# Side-chain preferences of a minibinder against Paenibacillus Immunity protein 26

Target, Immunity protein 26 (possibly a single domain of it): MPKKKIESQMGDIFSIAIDDEKFCYGQIVGMDTIVIYDIVVNEGQSIEDITSSSIMFLVHTTDAYIEDGKWHLLGNAPVSENIEFPQYKTYTLDGYVIINHNSNKLRKENKVEETSLTGKKSYTPNVVEEAVKSKFIRNEETPFTQRFLYTK

Starting binder, 69 residues: NSEEEREKLLDKLMDILFMIIEEYPDKRIRNYIVREFEKAIEDPEILEKLRKMSEEERLEFFRKRFGLQ

Co-folded model of the target and the binder:
């Protein structure tokens, strides 16, 4: 029998070690989509305290680090219905369309004014780690970390 | 020139990675691809070679590196 592998699930809560002493926390909130909560501690935190924190980042990434244990799985909690997920535009054979965070087609681009939407962009987990370190440890406000800021 | 140009390069390489990943729904393969990509971009010599390549050469480089068809 092959060994059972960790399979990530919607709502999974995980920690990221950002230096030798400090952790931050995230949650799977959609397909290839996580949030990073605005909380950094040097001790463990309850899932309730984590999910009650404000959201700092919303980012598209793979679950590779969760599944291989580089990001430590803590448990699971319901995904808040109050998360305002961004929408994106993308090019298809039929022209530009608007998609949601799961890449589901919502509508055709109705007018030029919706060009303020950007394309959906995904990042590897190591980039997410650099972003949280930049923000939480180095207190940097760069164009790089601004890409991930949750705008609500 | 330096940090901004590096970020622009990494941004383009990220797009190539996710084009490749879409071809492989198996999560084990995706996780392998992600880790091999990360190793490549963390190596300054490899990153410098990628900087000089065209987008087609970059795509071929990664497909060859991943050992996938």
């Amino acid at each position: 029998m092959p060994k059972k592998k960790i399979e990530s699930q919607m709502g999974d809560i995980f920690s990221i070690a950002i230096d030798d002493e400090k952790f931050c926390y995230g949650q799977i909130v959609g397909m290839d989509t996580i949030v990073i909560y605005d909380i950094v501690v040097n001790e463990g935190q309850s899932i309730e305290d984590i999910t009650s924190s404000s959201i700092m980042f919303l980012v598209h990434t793979t679950d590779a680090y969760i599944e291989d244990g580089k990001w430590h799985l803590l448990g699971n909690a319901p995904v808040s219905e109050n998360i305002e997920f961004p929408q994106y535009k993308t090019y298809t054979l039929d022209g530009y369309v608007i998609i949601n965070h799961n890449s589901n087609k919502l509508r055709k681009e109705n007018k030029v004014e919706e060009t303020s939407l950007t394309g959906k962009k995904s990042y590897t987990p190591n980039v997410v780690e650099e972003a949280v370190k930049s923000k939480f440890i180095r207190n940097e406000e760069t164009p790089f970390t601004q890409r991930f800021l949750y705008t609500k | 020139n330096s940090e901004e140009e590096r970020e622009k390069l990494l941004d383009k390489l990220m797009d190539i990675l996710f084009m490749i990943i879409e071809e492989y729904p198996d999560k084990r393969i995706r996780n392998y691809i992600v880790r091999e990509f990360e190793k490549a971009i963390e190596d300054p010599e490899i990153l410098e070679k990628l900087r000089k390549m065209s987008e087609e050469e970059r795509l071929e480089f990664f497909r060859k590196r991943f050992g996938l068809q």

The site combined helical target residues, including A64, Y65, E67, D68, N126 and R147, with loop residues such as T62, D63 and K121 to T124. Binder helix 1 set D11 and D15 near target K121, with M14 and F18 against target Y123 and its neighbours. Helix 2 presented K27, N31 and R35 to the acidic target residues D63, E67 and D68, while V34, F37 and E38 gathered around target T124.

All structures and binding changes described here came from a computational model, and none was observed experimentally. Every mutation was in the binder, and each variant was built on and compared with the baseline, the best design up to that point.

## Polar contacts across the two helices

E38N was predicted to be damaging. In helix 2, E38 had lain against target Y65, T124 and N126, hydrogen bonding to Y65 and the N126 backbone. The shorter asparagine kept only a hydrogen bond to N126, and binder V34 lost contact with target T124. Binder K27 gained hydrogen bonds to target S8, but these apparently did not make up for the glutamate's reach.

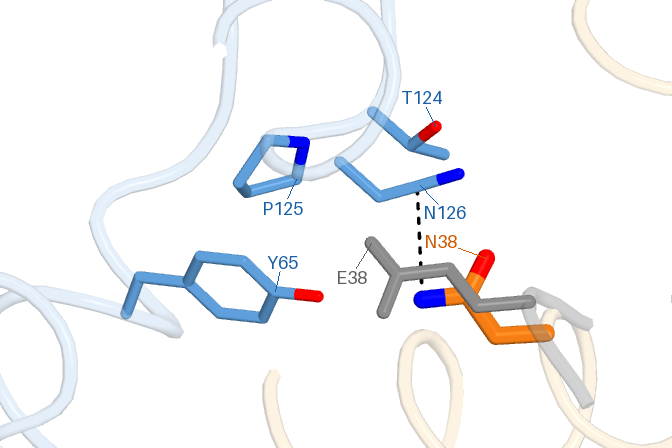
E38N beside target Y65, T124 and N126, with the old side chain in gray, the new one in orange and target residues in blue. The close-ups each come from a single predicted structure, whose polar contacts are dashed; the discussion ignores those that don't recur across predictions.

The combination L17F+N31L+E42A was predicted to be highly damaging, and the model could not place the binder reliably. L17 and E42 had only grazed the target, whereas N31 had rested on target A64 and hydrogen bonded to target E67. Leucine cannot make that side-chain bond, although the effect could not be assigned to any one mutation.

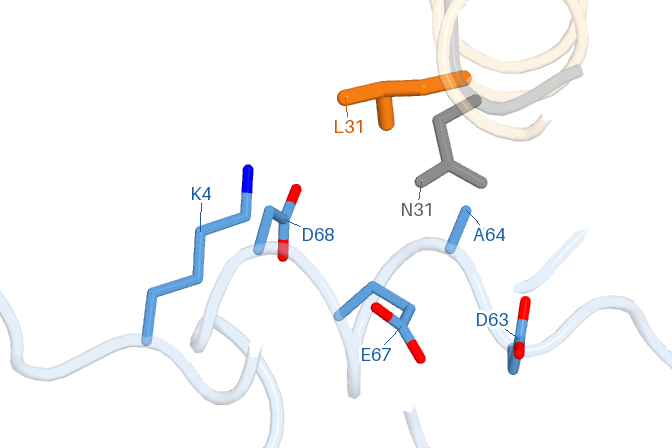
N31L with target D63, A64, E67 and D68.

D11E, in helix 1, was predicted to be tolerated, with no appreciable change. D11 had formed salt bridges to target K121 and R147 and a backbone hydrogen bond with K121. The longer glutamate kept the R147 bridge and touched target K121 and F144, but lost both polar links to K121. Gains and losses seemed to balance, and the aspartate stayed.

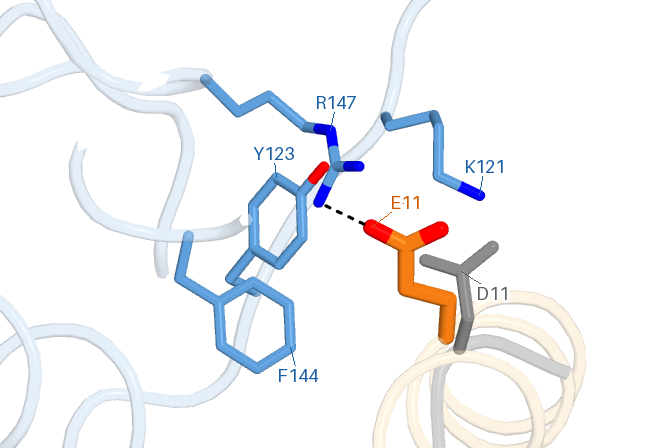
D11E with target K121, F144 and R147.

For R35K+E38H, the prediction was highly damaging, with no dependable binding mode. R35 had paired with target D68, and E38 had spanned target Y65 and N126. Lysine preserves the charge but offers fewer hydrogen bond donors, and histidine lacks the carboxylate; either change could have contributed.

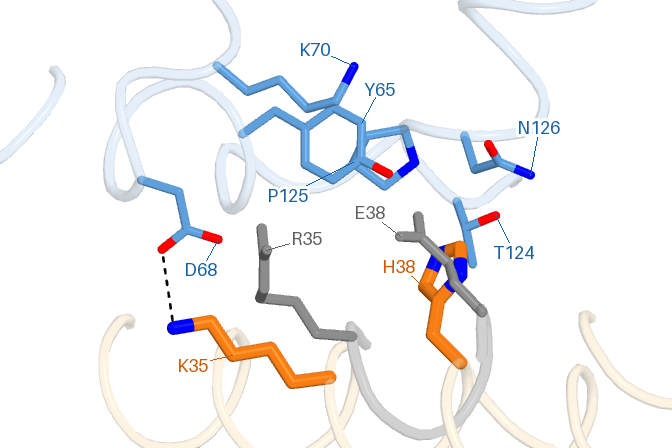
R35K+E38H with target Y65, D68, T124 and N126.

K27Y was predicted to be damaging and left the binder's position uncertain. The lysine, in helix 2, had formed salt bridges to both target D63 and E67. A neutral aromatic ring cannot offset those two charges, which probably accounted for the loss.

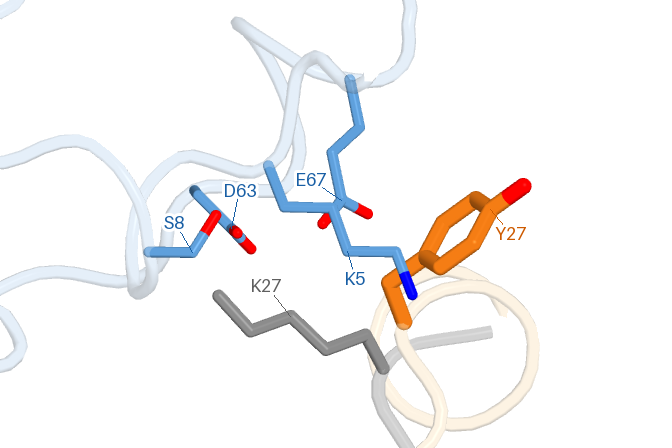
K27Y with target D63 and E67.

D11N+D15F+R35M was predicted to be severely damaging, and no reliable complex emerged. Together these mutations neutralized the binder's salt bridge partners for target K121, R147 and D68. The result suggested that charge pairing mattered collectively, without showing which pair mattered most.

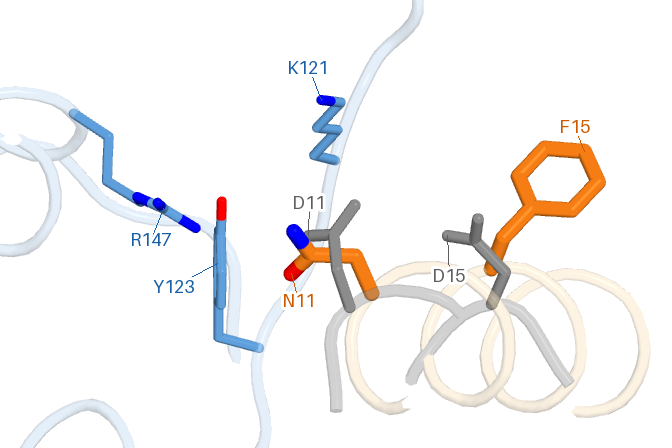
D11N+D15F with target K121, Y123 and R147.

R35Y was predicted to be strongly advantageous and became the baseline. The arginine had offered only a salt bridge to target D68. Tyrosine hydrogen bonded to the same aspartate and also packed against it and target Y65, while binder E42 gained a hydrogen bond to target N126. A ring with a polar tip appeared to suit this spot because it covered more surface while still satisfying the carboxylate.

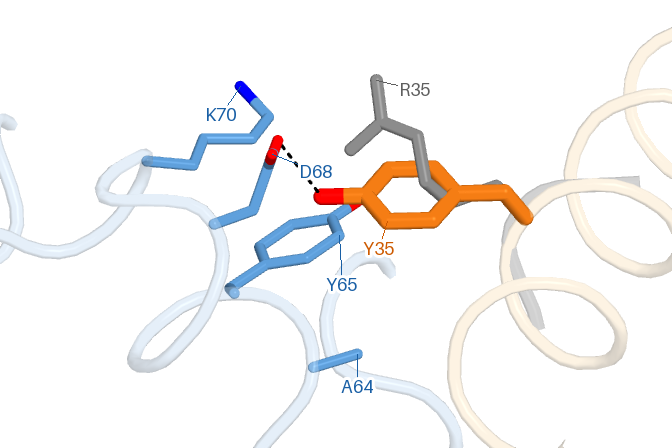
R35Y with target A64, Y65, D68 and K70.

## The target's K121–N126 segment and acidic patch

On the Y35 baseline, D11S+M14E+N31M was predicted to be very damaging, with no well-defined placement. Serine removed the charge facing target R147, and methionine removed the amide that had bonded to target E67. Glutamate also put a charge where M14 had nestled against target Y123, T124 and V127, a potentially costly place to bury one. These effects could not be separated.

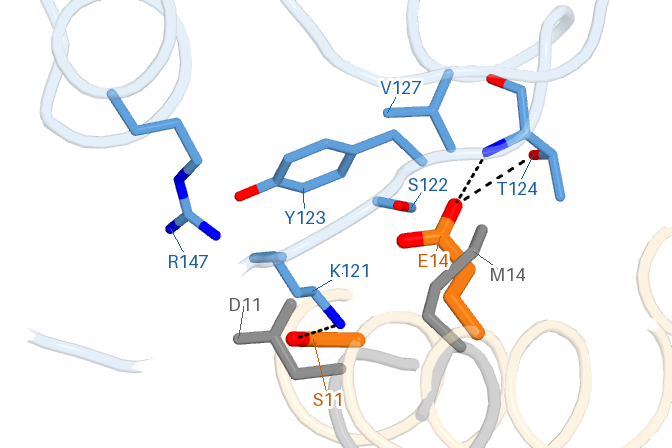
D11S+M14E with target K121, Y123, T124, V127 and R147.

L17N alone was predicted to be highly damaging. Both leucine and asparagine made only glancing contact with target T124, and binder F18 even gained a contact there, so the interface contacts did not explain the result. The leucine may have supported the binder's own fold, since asparagine is more polar and less favorable in a helix.

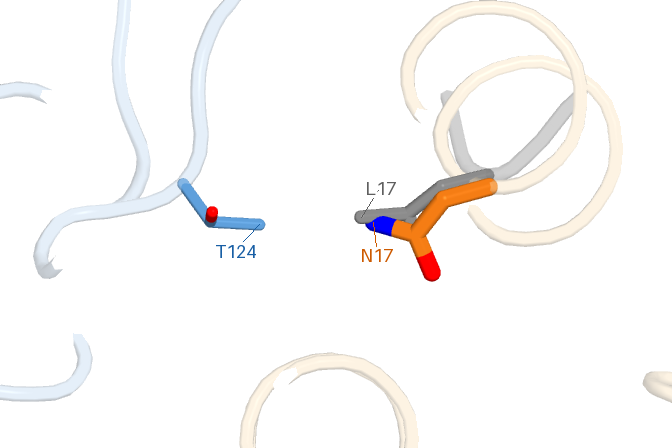
L17N with target T124.

The model also predicted D15N+E38H+E42A to be severely damaging and found no convincing docked arrangement. The variant gave up three carboxylates: D15 had paired with target K121, E38 had bonded to target Y65 and N126, and E42 had bonded to N126. The loss of E38 was a plausible contributor, given the earlier E38N result, but was not isolated here.

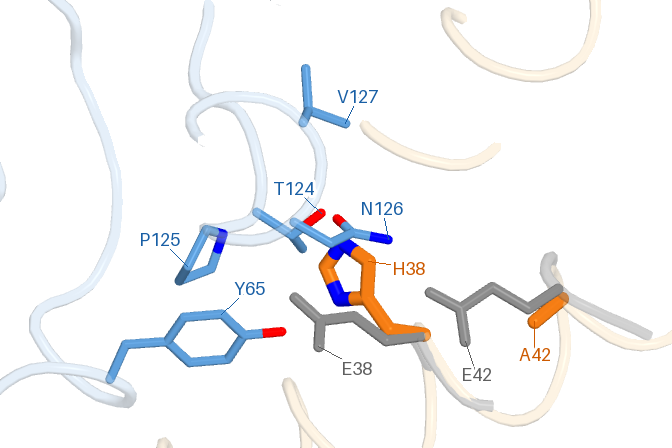
E38H+E42A laid onto the baseline pose, with target Y65, T124 and N126.

K27M+R30A was predicted to be strongly damaging, leaving the complex unresolved. Methionine resembles lysine in length but cannot form its salt bridges to target D63 and E67. R30 had merely brushed target D32, so K27 was the likelier source, although a role for R30 was not excluded.

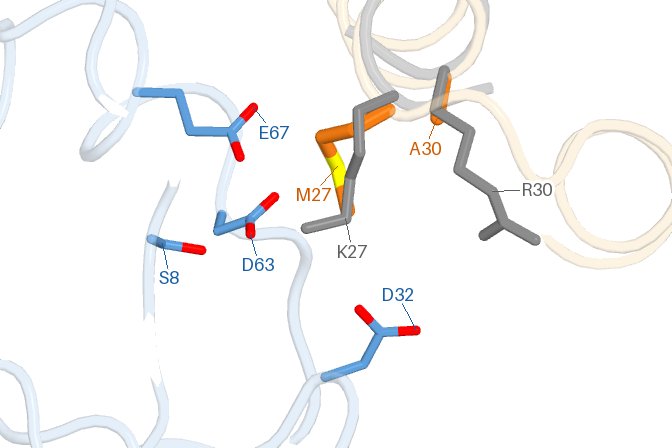
K27M+R30A laid onto the baseline pose, with target D32, D63 and E67.

The charge reversal K27E was likewise predicted to be highly damaging and yielded no trustworthy pose. In the baseline geometry, it would replace two salt bridges with a carboxylate facing target D63 and E67. All three replacements of K27 were thus consistent with a need for positive charge.

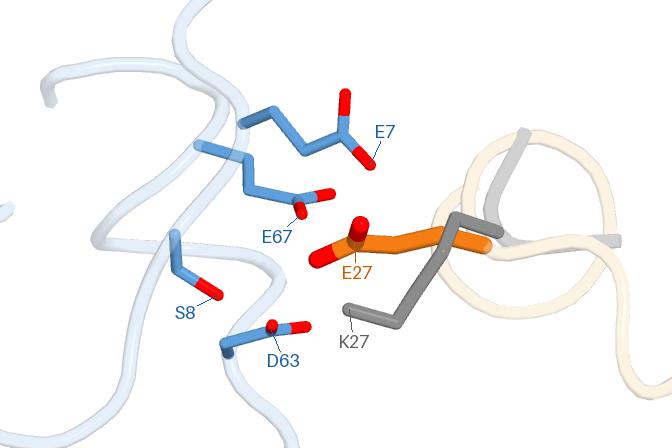
K27E laid onto the baseline pose, with target D63 and E67.

For D11W+R30K+N31Y, the predicted effect was very damaging, and the binder's placement was again unreliable. Large rings replaced two small polar residues, D11 beside target K121 and R147, and N31 beside target A64 and E67. Crowding or lost polar bonds could have been responsible, and the conservative change at peripheral R30 was not tested separately.

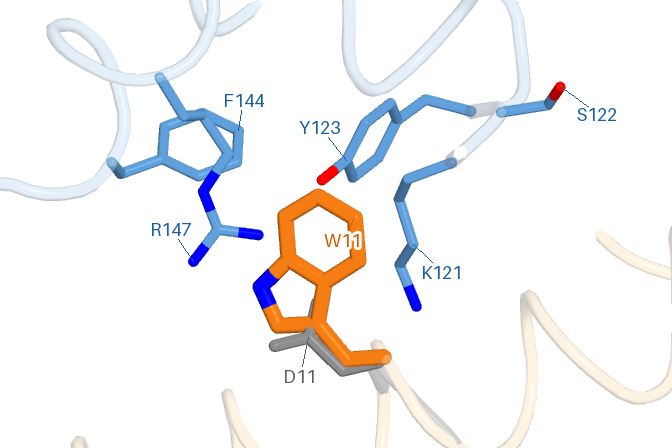
D11W laid onto the baseline pose, with target K121, Y123, F144 and R147.

## Contacts near target T124, F144 and Y65

D11E+M14H was predicted to be advantageous, and both mutations were carried forward. Histidine gave up methionine's contact with target V127 but stayed against target Y123 and T124, adding hydrogen bonds to the T124 side chain and backbone. E11 lost the backbone bond with target K121 but formed salt bridges to both K121 and R147, where D11 in this baseline had bridged only R147. Binder E7 and L10 also gained contact with target F144, while V34 lost target A64.

Because D11E alone had been neutral, the histidine's combination of packing and hydrogen bonding was a likely source of the gain. That earlier test used a different baseline, however, so the two mutations may have cooperated.

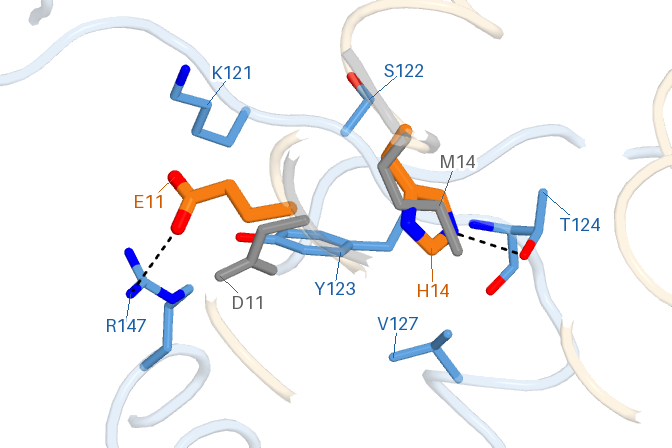
D11E+M14H with target K121, Y123, T124, V127 and R147.

E7A+D15E+R28H was predicted to be advantageous and formed the new baseline. In helix 1, A7 retained the glutamate's contacts with target P143 and F144 while losing its salt bridge to target R147, and E15 preserved the bridge to target K121. In helix 2, H28 packed against target K5, which the arginine had scarcely reached. A small, helix-favoring residue beside a nonpolar surface and less positive charge near a lysine were both plausible benefits, but neither was isolated.

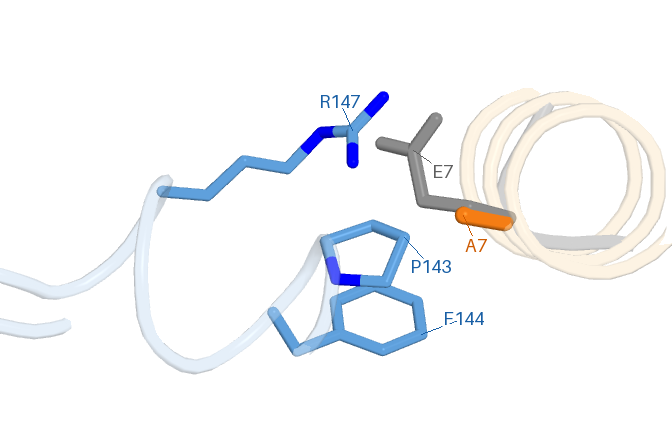
E7A with target P143, F144 and R147.

Y35R+E42G was predicted to be highly damaging. Y35 had packed against target Y65, D68 and K70 and hydrogen bonded to D68. Arginine replaced these contacts with salt bridges to target E67 and D68, but brought its charge close to target K5. Glycine lost the E42 hydrogen bond to target N126 and may have loosened the helix. New contacts between binder E11 and target Y123 did not compensate. The result agreed with the earlier preference for tyrosine, although both mutations could have contributed.

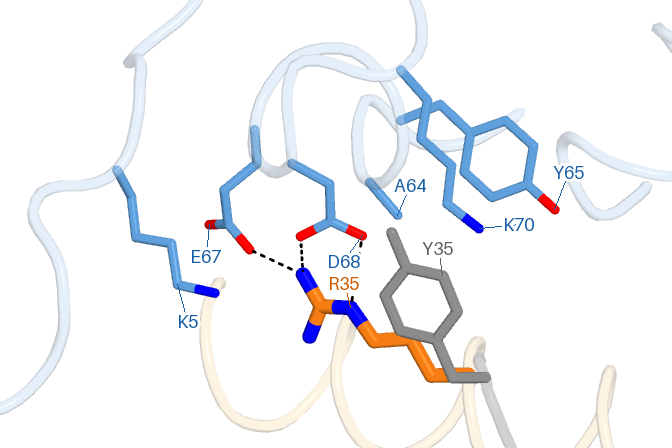
Y35R with target K5, Y65, E67, D68 and K70.

E15Q was predicted to be tolerated, leaving the baseline unchanged. The salt bridge to target K121 dwindled to a marginal contact at no evident cost. That bridge therefore seemed dispensable, perhaps because binder E11 also paired with K121 in the baseline.

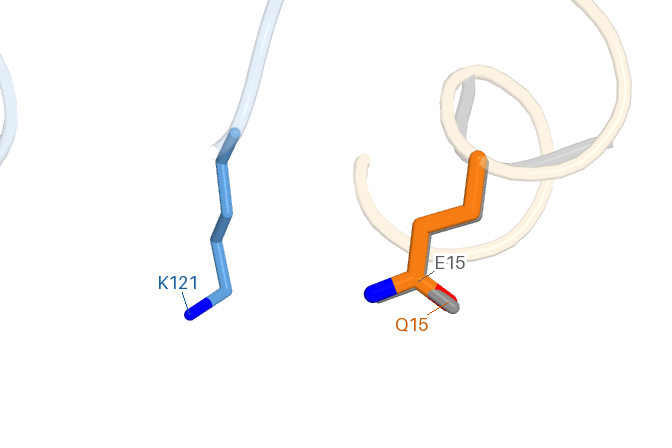
E15Q with target K121.

E11F+H14V+L17T was predicted to be severely damaging, with no credible placement on the target. Phenylalanine could not reproduce the salt bridges to target K121 and R147, nor valine the side-chain hydrogen bonds made by H14 to target T124. Threonine also replaced the leucine that had already proved sensitive, so several causes were possible.

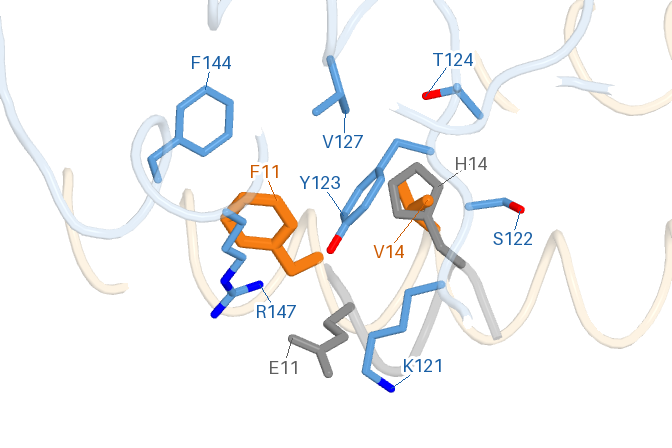
E11F+H14V with target K121, Y123, T124 and R147.

## The resulting interface

The best design carried E7A+D11E+M14H+D15E+R28H+R35Y. Its interface was modelled with confidence, and the combined changes were predicted to be strongly advantageous relative to the start.

Final binder: NSEEERAKLLEKLHEILFMIIEEYPDKHIRNYIVYEFEKAIEDPEILEKLRKMSEEERLEFFRKRFGLQ

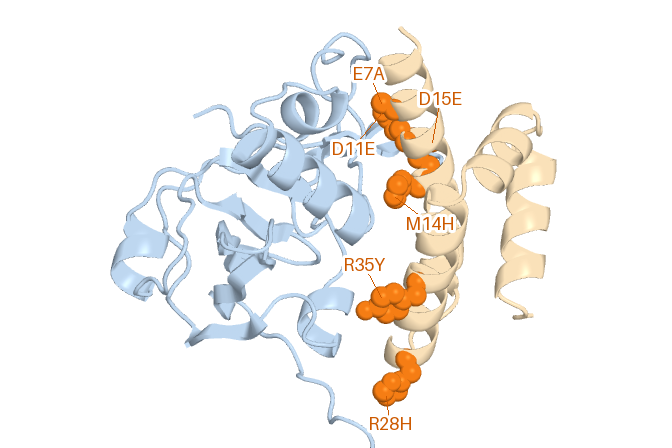
The final complex, with the target in pale blue, the binder in pale orange and side chains that differ from the start as orange spheres.

On helix 2, the predictions favored a positive residue at binder position 27 against target D63 and E67, tyrosine at 35 against target Y65 and D68, and glutamate at 38 spanning target Y65 and N126. Single mutations supported each of these. Combined mutations gave weaker support to keeping N31 and E42 as hydrogen bond partners for target E67 and N126.

On helix 1, the favored arrangement placed an acid at binder position 11 between target K121 and R147, and histidine at 14 against target Y123 and T124. Leucine was preferred at 17 despite its slight contact, whereas 15 accepted a neutral amide. A7 and H28 were favored only as part of a group. Binder L10, F18, V34 and F37 supplied nonpolar packing, and E3 and E4 met target P143 and R147, but none of these was varied.

Overall, the predictions favored side chains that both packed and hydrogen bonded around target Y65 and T124, flanked by complementary charges. They argued against neutralizing or reversing binder K27, shortening E38 to asparagine, making L17 polar, or removing several polar contacts at once.